Designing a minibinder against a gamma-glutamylcyclotransferase family protein

The target was a gamma-glutamylcyclotransferase family protein from Piscirickettsiaceae, or possibly one domain of it. Its binding site consisted largely of loops, with contributions from helices and strands, and mixed aromatic side chains with acidic and basic ones.

Target sequence: MGRVFVYGSLMRGGEGHYLLARARYLGEARTCEPYFLHTGWRWPLLIDEAPDALKASICGELYGVSQTLLRQLDAFEDEGTLYARRQIRVCTKMGEQAAWCWFARDKRLIAAALRTPRPAWAADRRCQKFRV

Starting binder, 66 residues: MSDKEFVRALFRSFMRKAGLPASEAAPLFVAALEKMFTEGEFERYKEIAKHVIEEEAEEEARRRAA

The two are predicted to dock like this:
């Protein structure tokens, strides 16, 4: 059983949340390290390769998942290698935990996001869901 | 990854995250490309997207028929 941190369409109310139907909901969480959450269009992108001024602790949800479900989520998040799955540290009511999280990795996608950043306040809102 | 592979991956990601089939996602995807990319990049990717969208719609139709 692994832990995954989600910040976009896999969250409760998101279009992909059905994929977590068999996952164990572990609660709300936030990233311990700051990242850039780009919300410029219909889905958010999480980016580490961004100026510090654009980064903030990101609010999201934590789930326990089987190995089989993790592979399904990889397909959902990383088809064609747009994203990469990484271990990060997340803060929860129960303390710090390691969790898997999907980051944008394709350089063209990241460059496009950085040319049209969202205001830092959108990335800085701690429990805010992705914007549509 | 080639430009076509990039656009296909992006369109598939868009469809999945929007929860829409190819035909409904297509106009929204083209609008998203225009918003995210420079004019030159958009013109190139828009042409590629026409083909990718058609191919994805055909693949969806084949899956339903099977």

All structures and outcomes here were computed, so each change in binding is a prediction rather than a measurement.

In the starting model, the binder's first helix lay along target Trp41, Arg42, Trp43, Phe76, Leu82 and Arg108. Its second helix, the following loop and the start of its third helix met target Gly40, Trp41, Ala112 and Arg115. Every swap was made in the binder, and each trial was compared with the best design so far, called the current lead.

Trial 1 changed Leu28 to Phe and Tyr45 to Glu, and predicted affinity was much lower. The new ring in the second helix rested against target Arg42, which leucine had only grazed, while Glu45 in the third helix lost the tyrosine's faint contact with target Arg108. Binder Lys35, Phe37 and Thr38 also lost contacts, suggesting a wider disturbance that could not be assigned to either swap. The starting design remained the current lead.

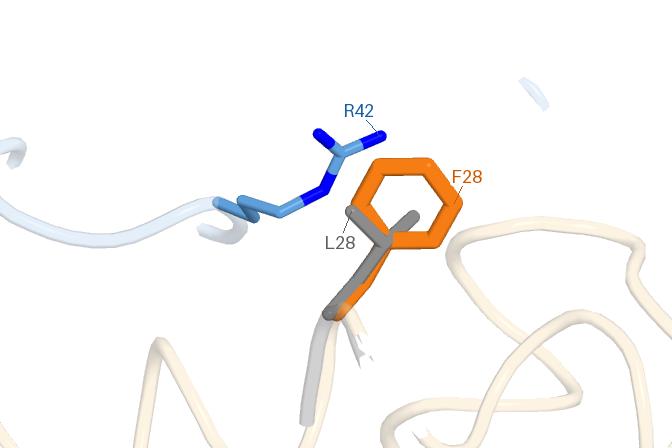
Leu28 to Phe beside target Arg42, with the old side chain gray, the new one orange and target residues blue. The close-ups each come from a single predicted structure, whose polar contacts are dashed; some don't hold up in repeat predictions, and the text doesn't count them.

In trial 2, Met36 to Gln was expected to enhance affinity. Methionine in the second helix had packed against target Trp41 and Ala112. Glutamine kept the Trp41 contact and hydrogen-bonded to target His38, Thr116 and the backbone of Gly40. Nearby, binder Phe37 gained contact with Trp41, although Lys35 lost its bond to Gly40. An amide of similar length apparently satisfied polar groups that methionine could not, and Gln36 was carried forward.

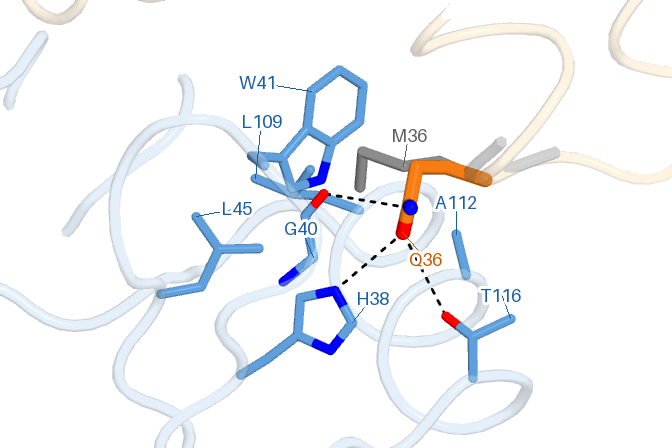
Met36 to Gln among target His38, Gly40, Trp41, Ala112 and Thr116.

Trial 3, Ala9 to Arg in the first helix, left predicted affinity essentially unchanged. Arginine retained the alanine's contact with target Leu82, reached Thr81 and formed a salt bridge with Asp78. The cost of desolvating and ordering a long charged side chain may have offset these gains. Ala9 stayed.

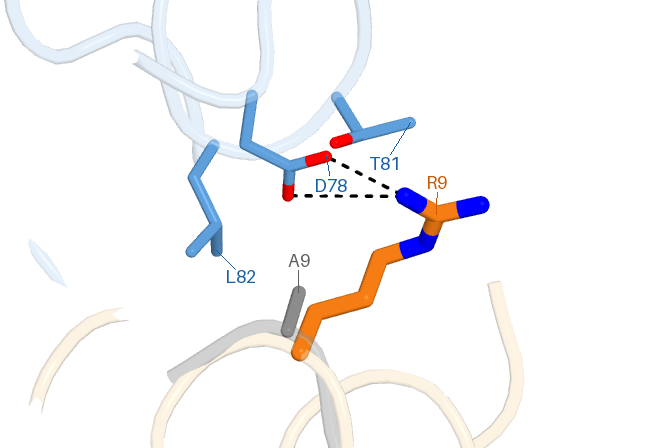
Ala9 to Arg near target Asp78, Thr81 and Leu82.

Trial 4 combined Ala32 to Gly with Gln36 to Asn, and predicted affinity decreased. The shorter amide still bonded to the backbone of target Gly40 but no longer reached His38 or Thr116. Glycine gave up most of the alanine's packing on target Trp41 and may also have loosened the second helix. Either swap could have contributed, and neither was kept.

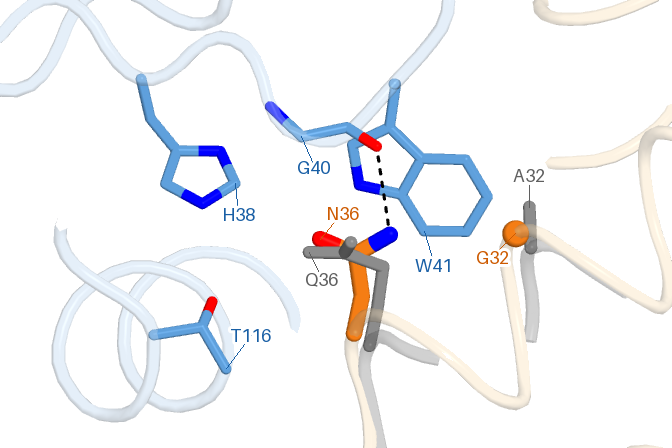
Gln36 to Asn and Ala32 to Gly beside target His38, Gly40, Trp41 and Thr116.

Lys17 to Tyr, in trial 5, made little difference to predicted affinity. Both side chains extended from the first helix to target Ser9, Trp43 and Phe76, but only lysine formed a salt bridge with Glu77. That bridge was apparently dispensable, or the ring's packing made up for it. The current lead kept Lys17.

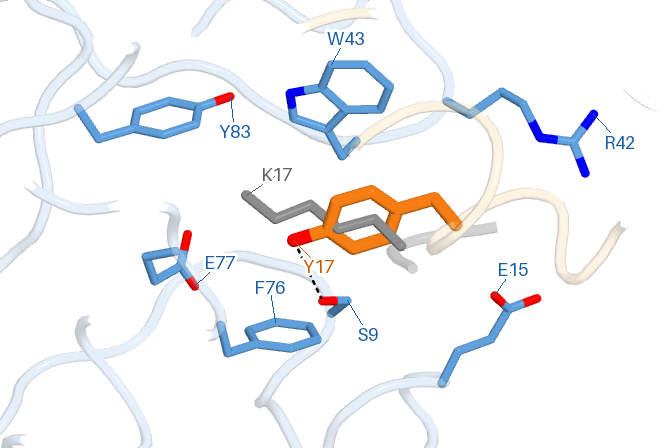
Lys17 to Tyr near target Ser9, Trp43, Phe76 and Glu77.

In trial 6, Phe6 to Asp together with Lys17 to Ser was predicted to destabilize the complex greatly. The variant could not be placed reliably on the target, so its contacts were unknown. In the current lead, Phe6 in the first helix lay against target Leu82, Asp106 and Arg108. Aspartate would remove that broad surface and put a negative charge near Asp106, while serine would lack the lysine's reach. Both swaps were discarded.

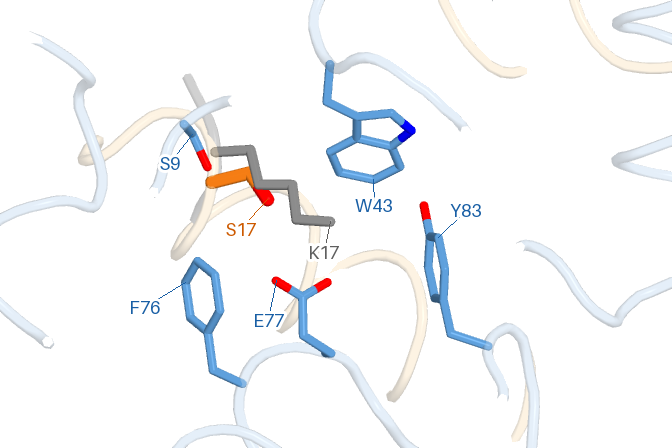
Lys17 to Ser with target Ser9, Trp43, Phe76 and Glu77.

Trial 7 introduced Ser13 to Arg and Lys35 to Glu, and predicted affinity increased. Serine in the first helix had scarcely reached target Trp43, Leu82 and Tyr83. Arginine packed against them all, formed salt bridges with target Glu77 and Asp78, and hydrogen-bonded to the Glu77 backbone. Binder Lys17 lost its own bridge to Glu77 and bonded to target Ser9 instead. Position 35, in the second helix, went from no lasting contact to a light touch on target Thr116. The contacts pointed to Arg13, although its effect was not isolated. Both swaps entered the current lead.

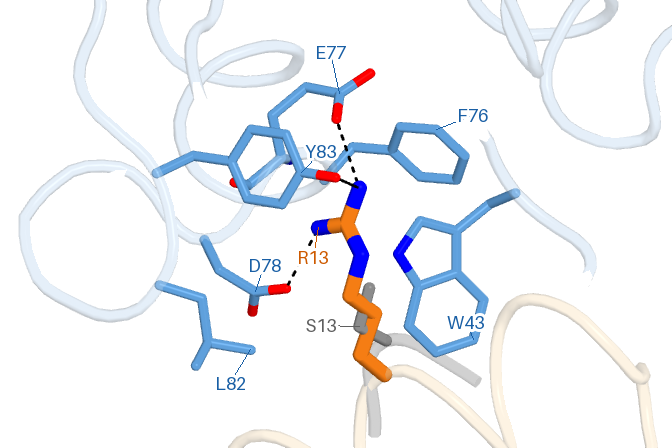
Ser13 to Arg among target Trp43, Glu77, Asp78, Leu82 and Tyr83.

Predicted affinity was far lower in trial 8, which changed Phe6 to Gln and Leu10 to Met. No dependable binding arrangement emerged. Phe6 had covered target Leu82, Asp106, Arg108 and Leu109, and Leu10, a helical turn away, had met Trp41 and Trp43. Flexible replacements may have fitted this largely nonpolar stretch less well, and the pair was dropped.

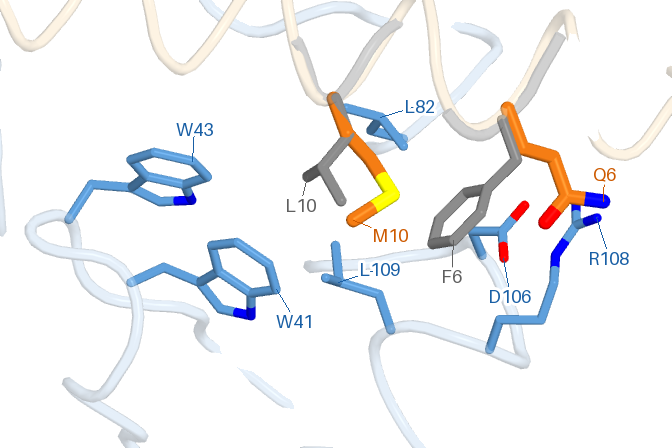
Phe6 to Gln and Leu10 to Met, laid onto the earlier design's pose near target Trp41, Trp43, Leu82 and Arg108.

Trial 9 paired Phe6 to Met with Tyr45 to Gln and was expected to reduce affinity sharply. Methionine still touched target Arg108 and Leu109 but lost Leu82 and Asp106, suggesting that a hydrophobic chain could not fill the space of a ring. However, Gln45 also lost the tyrosine's marginal contact with Arg108, and a structural role for Tyr45 could not be excluded. The current lead was unchanged.

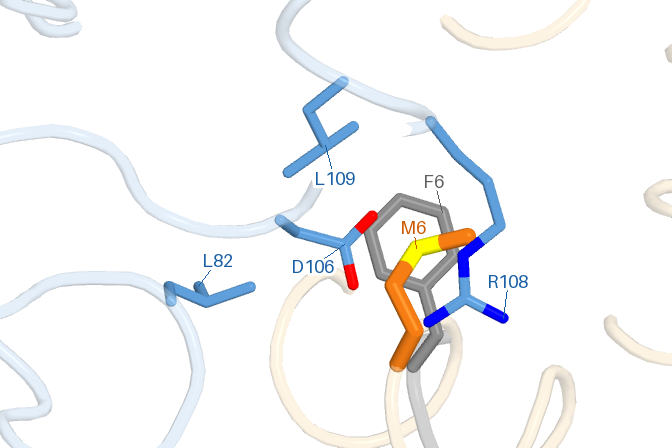
Phe6 to Met beside target Leu82, Asp106, Arg108 and Leu109.

In trial 10, Leu10 to Val with Ala32 to Gln was predicted to stabilize the complex. Valine, though smaller, kept the contacts with target Trp41 and Trp43 and added Leu82. Glutamine packed on Trp41 as alanine had, and also hydrogen-bonded to the backbone of target Gly40. Closer nonpolar fit and the added bond were both plausible causes, and both swaps were carried forward.

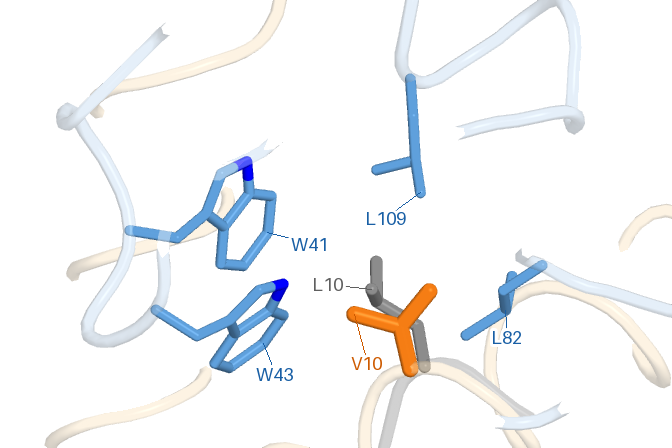
Leu10 to Val among target Trp41, Trp43 and Leu82.

Trial 11 reverted Arg13 to Ser and Gln36 to Met, and predicted affinity decreased steeply. Serine only brushed target Leu82, giving up the arginine's packing and salt bridges. Methionine stayed on target Trp41 and gained a backbone hydrogen bond with Arg115, but lost the bonds to His38 and Gly40. Binder Lys17 regained its bridge to target Glu77, which was evidently not enough to compensate. Arg13 and Gln36 were retained.

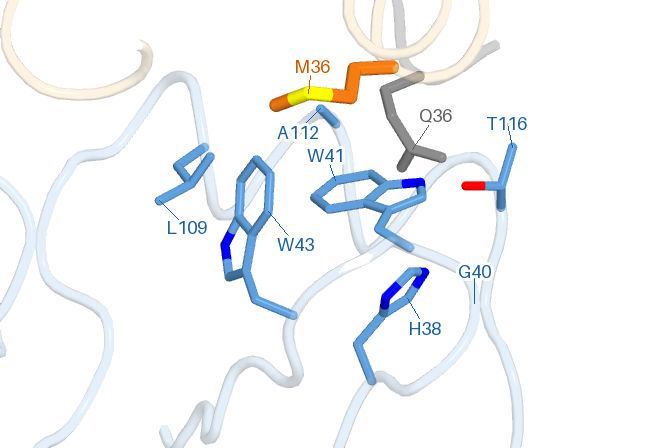
Gln36 to Met near target His38, Gly40 and Trp41.

Predicted affinity held about steady in trial 12, Asp3 to Gln. Aspartate at the start of the first helix had formed a salt bridge with target Arg108, whereas glutamine hardly met it. The backbone of binder Ser2 also lost its bond to Arg108. These interactions near the chain's end seemed to contribute little, perhaps because water competed for them. Asp3 remained.

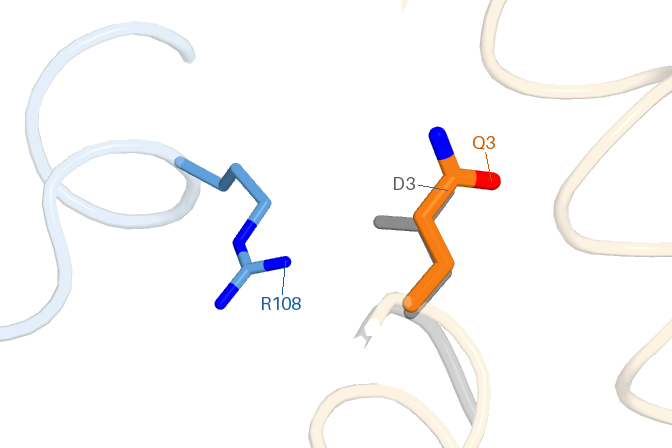
Asp3 to Gln beside target Arg108.

Trial 13 changed Leu28 to Asp, with no appreciable effect on predicted affinity. A glancing contact with target Arg42 became a salt bridge. As at position 9, adding a charge pair brought no net benefit, possibly because both partners were already well served by solvent. The swap was not adopted.

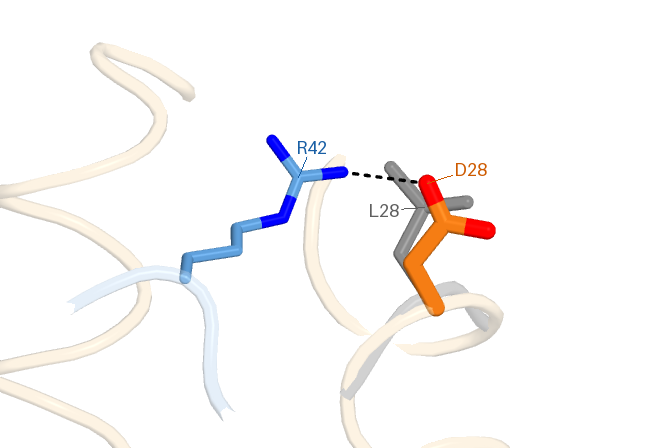
Leu28 to Asp beside target Arg42.

Ser2 to Asp and Phe6 to Ala, combined in trial 14, were expected to reduce affinity severely. The model gave no trustworthy placement of the binder. Ser2, in the opening loop, had bonded to target Arg108 through its backbone, which aspartate could in principle also do. A methyl group could not replace the Phe6 ring, making this the likelier, though unproven, cause. Neither swap was kept.

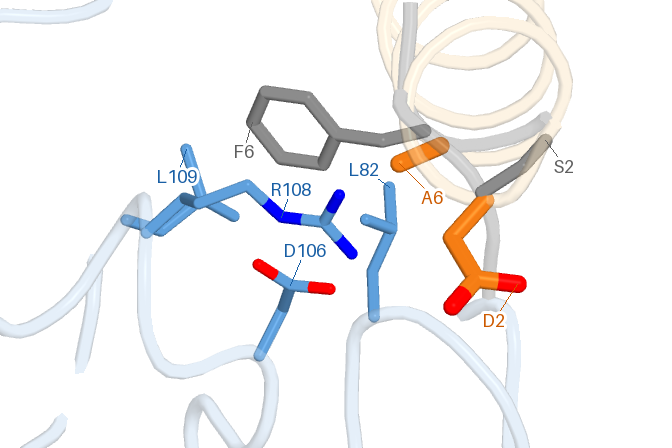
Phe6 to Ala and Ser2 to Asp, laid onto the earlier design's pose near target Leu82, Asp106, Arg108 and Leu109.

With Phe6 to Tyr in trial 15, predicted affinity was about the same. The ring still lay against target Leu82, Asp106 and Arg108, and the side chain gained a hydrogen bond to Asp106 while losing contact with Leu109. Beside the earlier variants at this position, the result suggested that the ring mattered more than the added hydroxyl. The current lead kept Phe6.

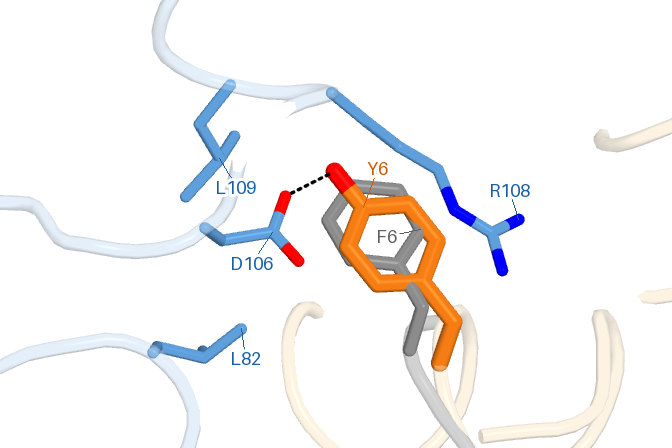
Phe6 to Tyr among target Leu82, Asp106, Arg108 and Leu109.

Trial 16, Gln32 to Tyr, gave much lower predicted affinity. Tyrosine packed on target Trp41 but lost the hydrogen bond to the Gly40 backbone. Binder Val10 also lost contact with Trp41, and Lys17 its packing on target Ser9. Since alanine had served here earlier without that bond, the bulky ring may also have shifted the helices out of place. Gln32 stayed.

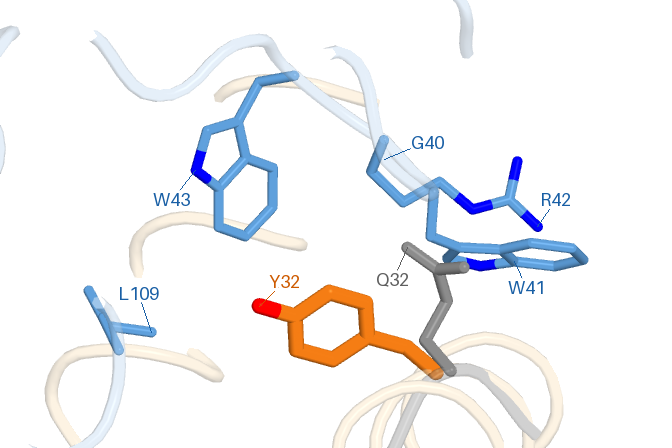
Gln32 to Tyr near target Gly40, Trp41 and Trp43.

Trial 17 returned Arg13 to Ser and Gln32 to Ala, a combination predicted to destabilize the complex strongly. Serine touched target Trp43 but lacked the arginine's links to Glu77, Asp78, Leu82 and Tyr83. Alanine kept target Trp41 but could not bond to Gly40. Binder Lys17 picked up Glu77 and Tyr83, again without making good the loss. The result agreed with an important role for Arg13 without separating it from Gln32, and both were retained.

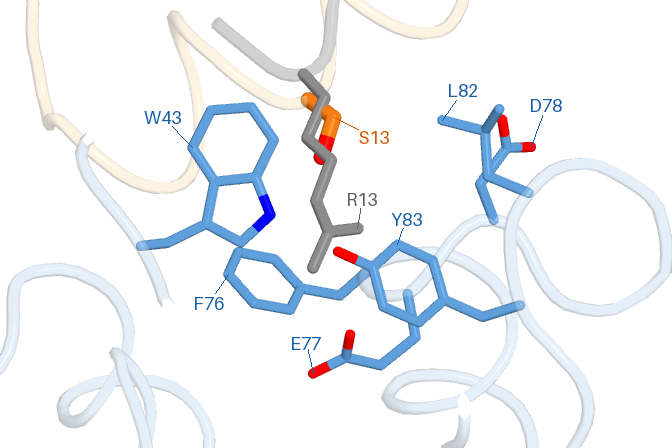
Arg13 to Ser among target Trp43, Glu77, Asp78, Leu82 and Tyr83.

In trial 18, Lys17 to Ile and Ala18 to Val left predicted affinity roughly where it was. Isoleucine stayed on target Trp43 and exchanged the lysine's contacts with Ser9 for packing on Arg42. The adjacent valine met Arg42 more fully than alanine had. Lost polar contact and added packing may have balanced, and the pair was not taken up.

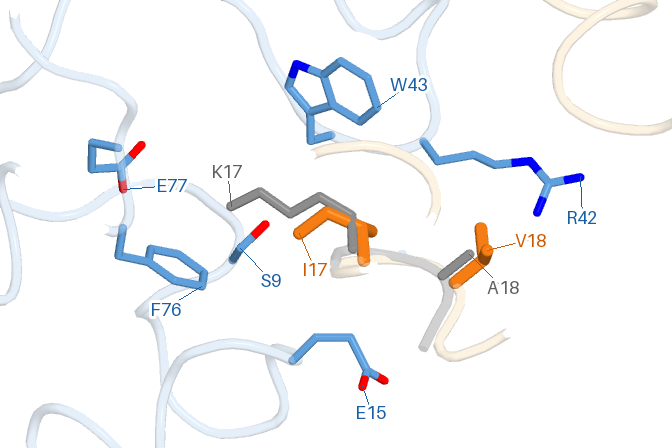
Lys17 to Ile and Ala18 to Val near target Ser9, Arg42 and Trp43.

Phe37 to Val, in trial 19, was expected to reduce affinity greatly. From the loop after the second helix, phenylalanine had packed against target Trp41 and Ala112. Valine reached neither and only skimmed Arg115. Because this swap stood alone, the loss could be traced to position 37, probably to the missing bulk of the ring. Phe37 was retained.

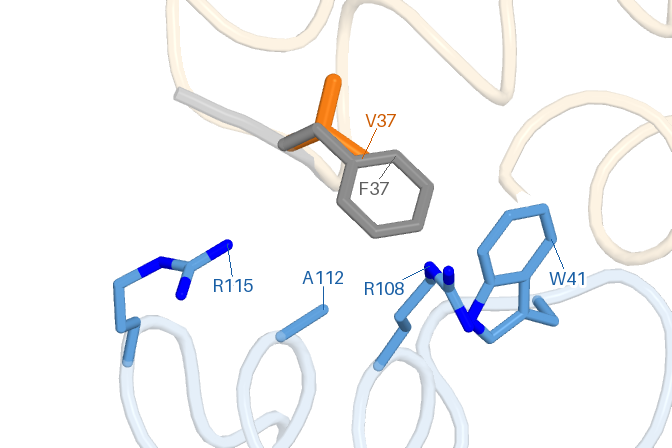
Phe37 to Val near target Trp41, Ala112 and Arg115.

The best design overall came from trial 10 and differed from the start by Val10, Arg13, Gln32, Glu35 and Gln36. Its predicted affinity was far higher than that of the starting design, and its interface was modelled with confidence.

Final binder: MSDKEFVRAVFRRFMRKAGLPASEAAPLFVAQLEEQFTEGEFERYKEIAKHVIEEEAEEEARRRAA

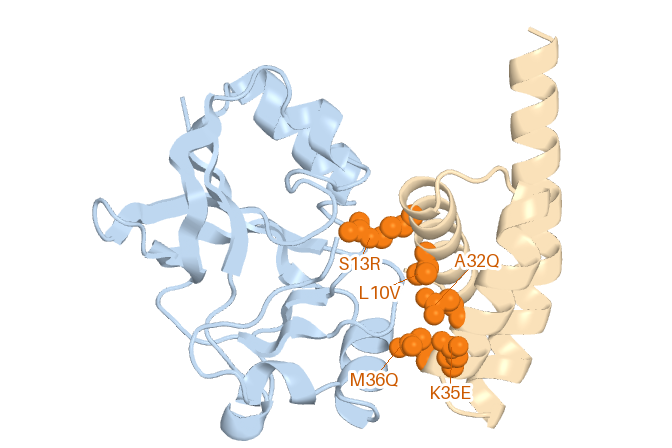
The final complex, with the target pale blue, the binder pale orange and side chains that differ from the start shown as orange spheres.

Taken together, the predictions favored a nonpolar center with well-placed polar side chains around it. The packing came from an aromatic ring at binder position 6 against target Leu82 and Arg108, a compact hydrophobic residue such as Val10 against Trp41 and Trp43, and Phe37 against Trp41 and Ala112. The favored polar residues combined packing with bonding. Binder Arg13 lay across target Trp43, Leu82 and Tyr83 to reach Glu77 and Asp78, while Gln32 and Gln36 lay on Trp41 and bonded to the Gly40 backbone, with Gln36 also reaching His38. The evidence was most direct at positions 32, 36 and 37, where single swaps changed the outcome.

The predictions argued against a bulky ring at binder position 32 and a small side chain at 37. Less directly, because those swaps came in pairs, they disfavored removing the ring at 6, shortening 13 or 36, and replacing Tyr45. Positions 3, 9, 17, 18 and 28 tolerated some change, and new salt bridges from 9 or 28 offered no predicted gain in affinity.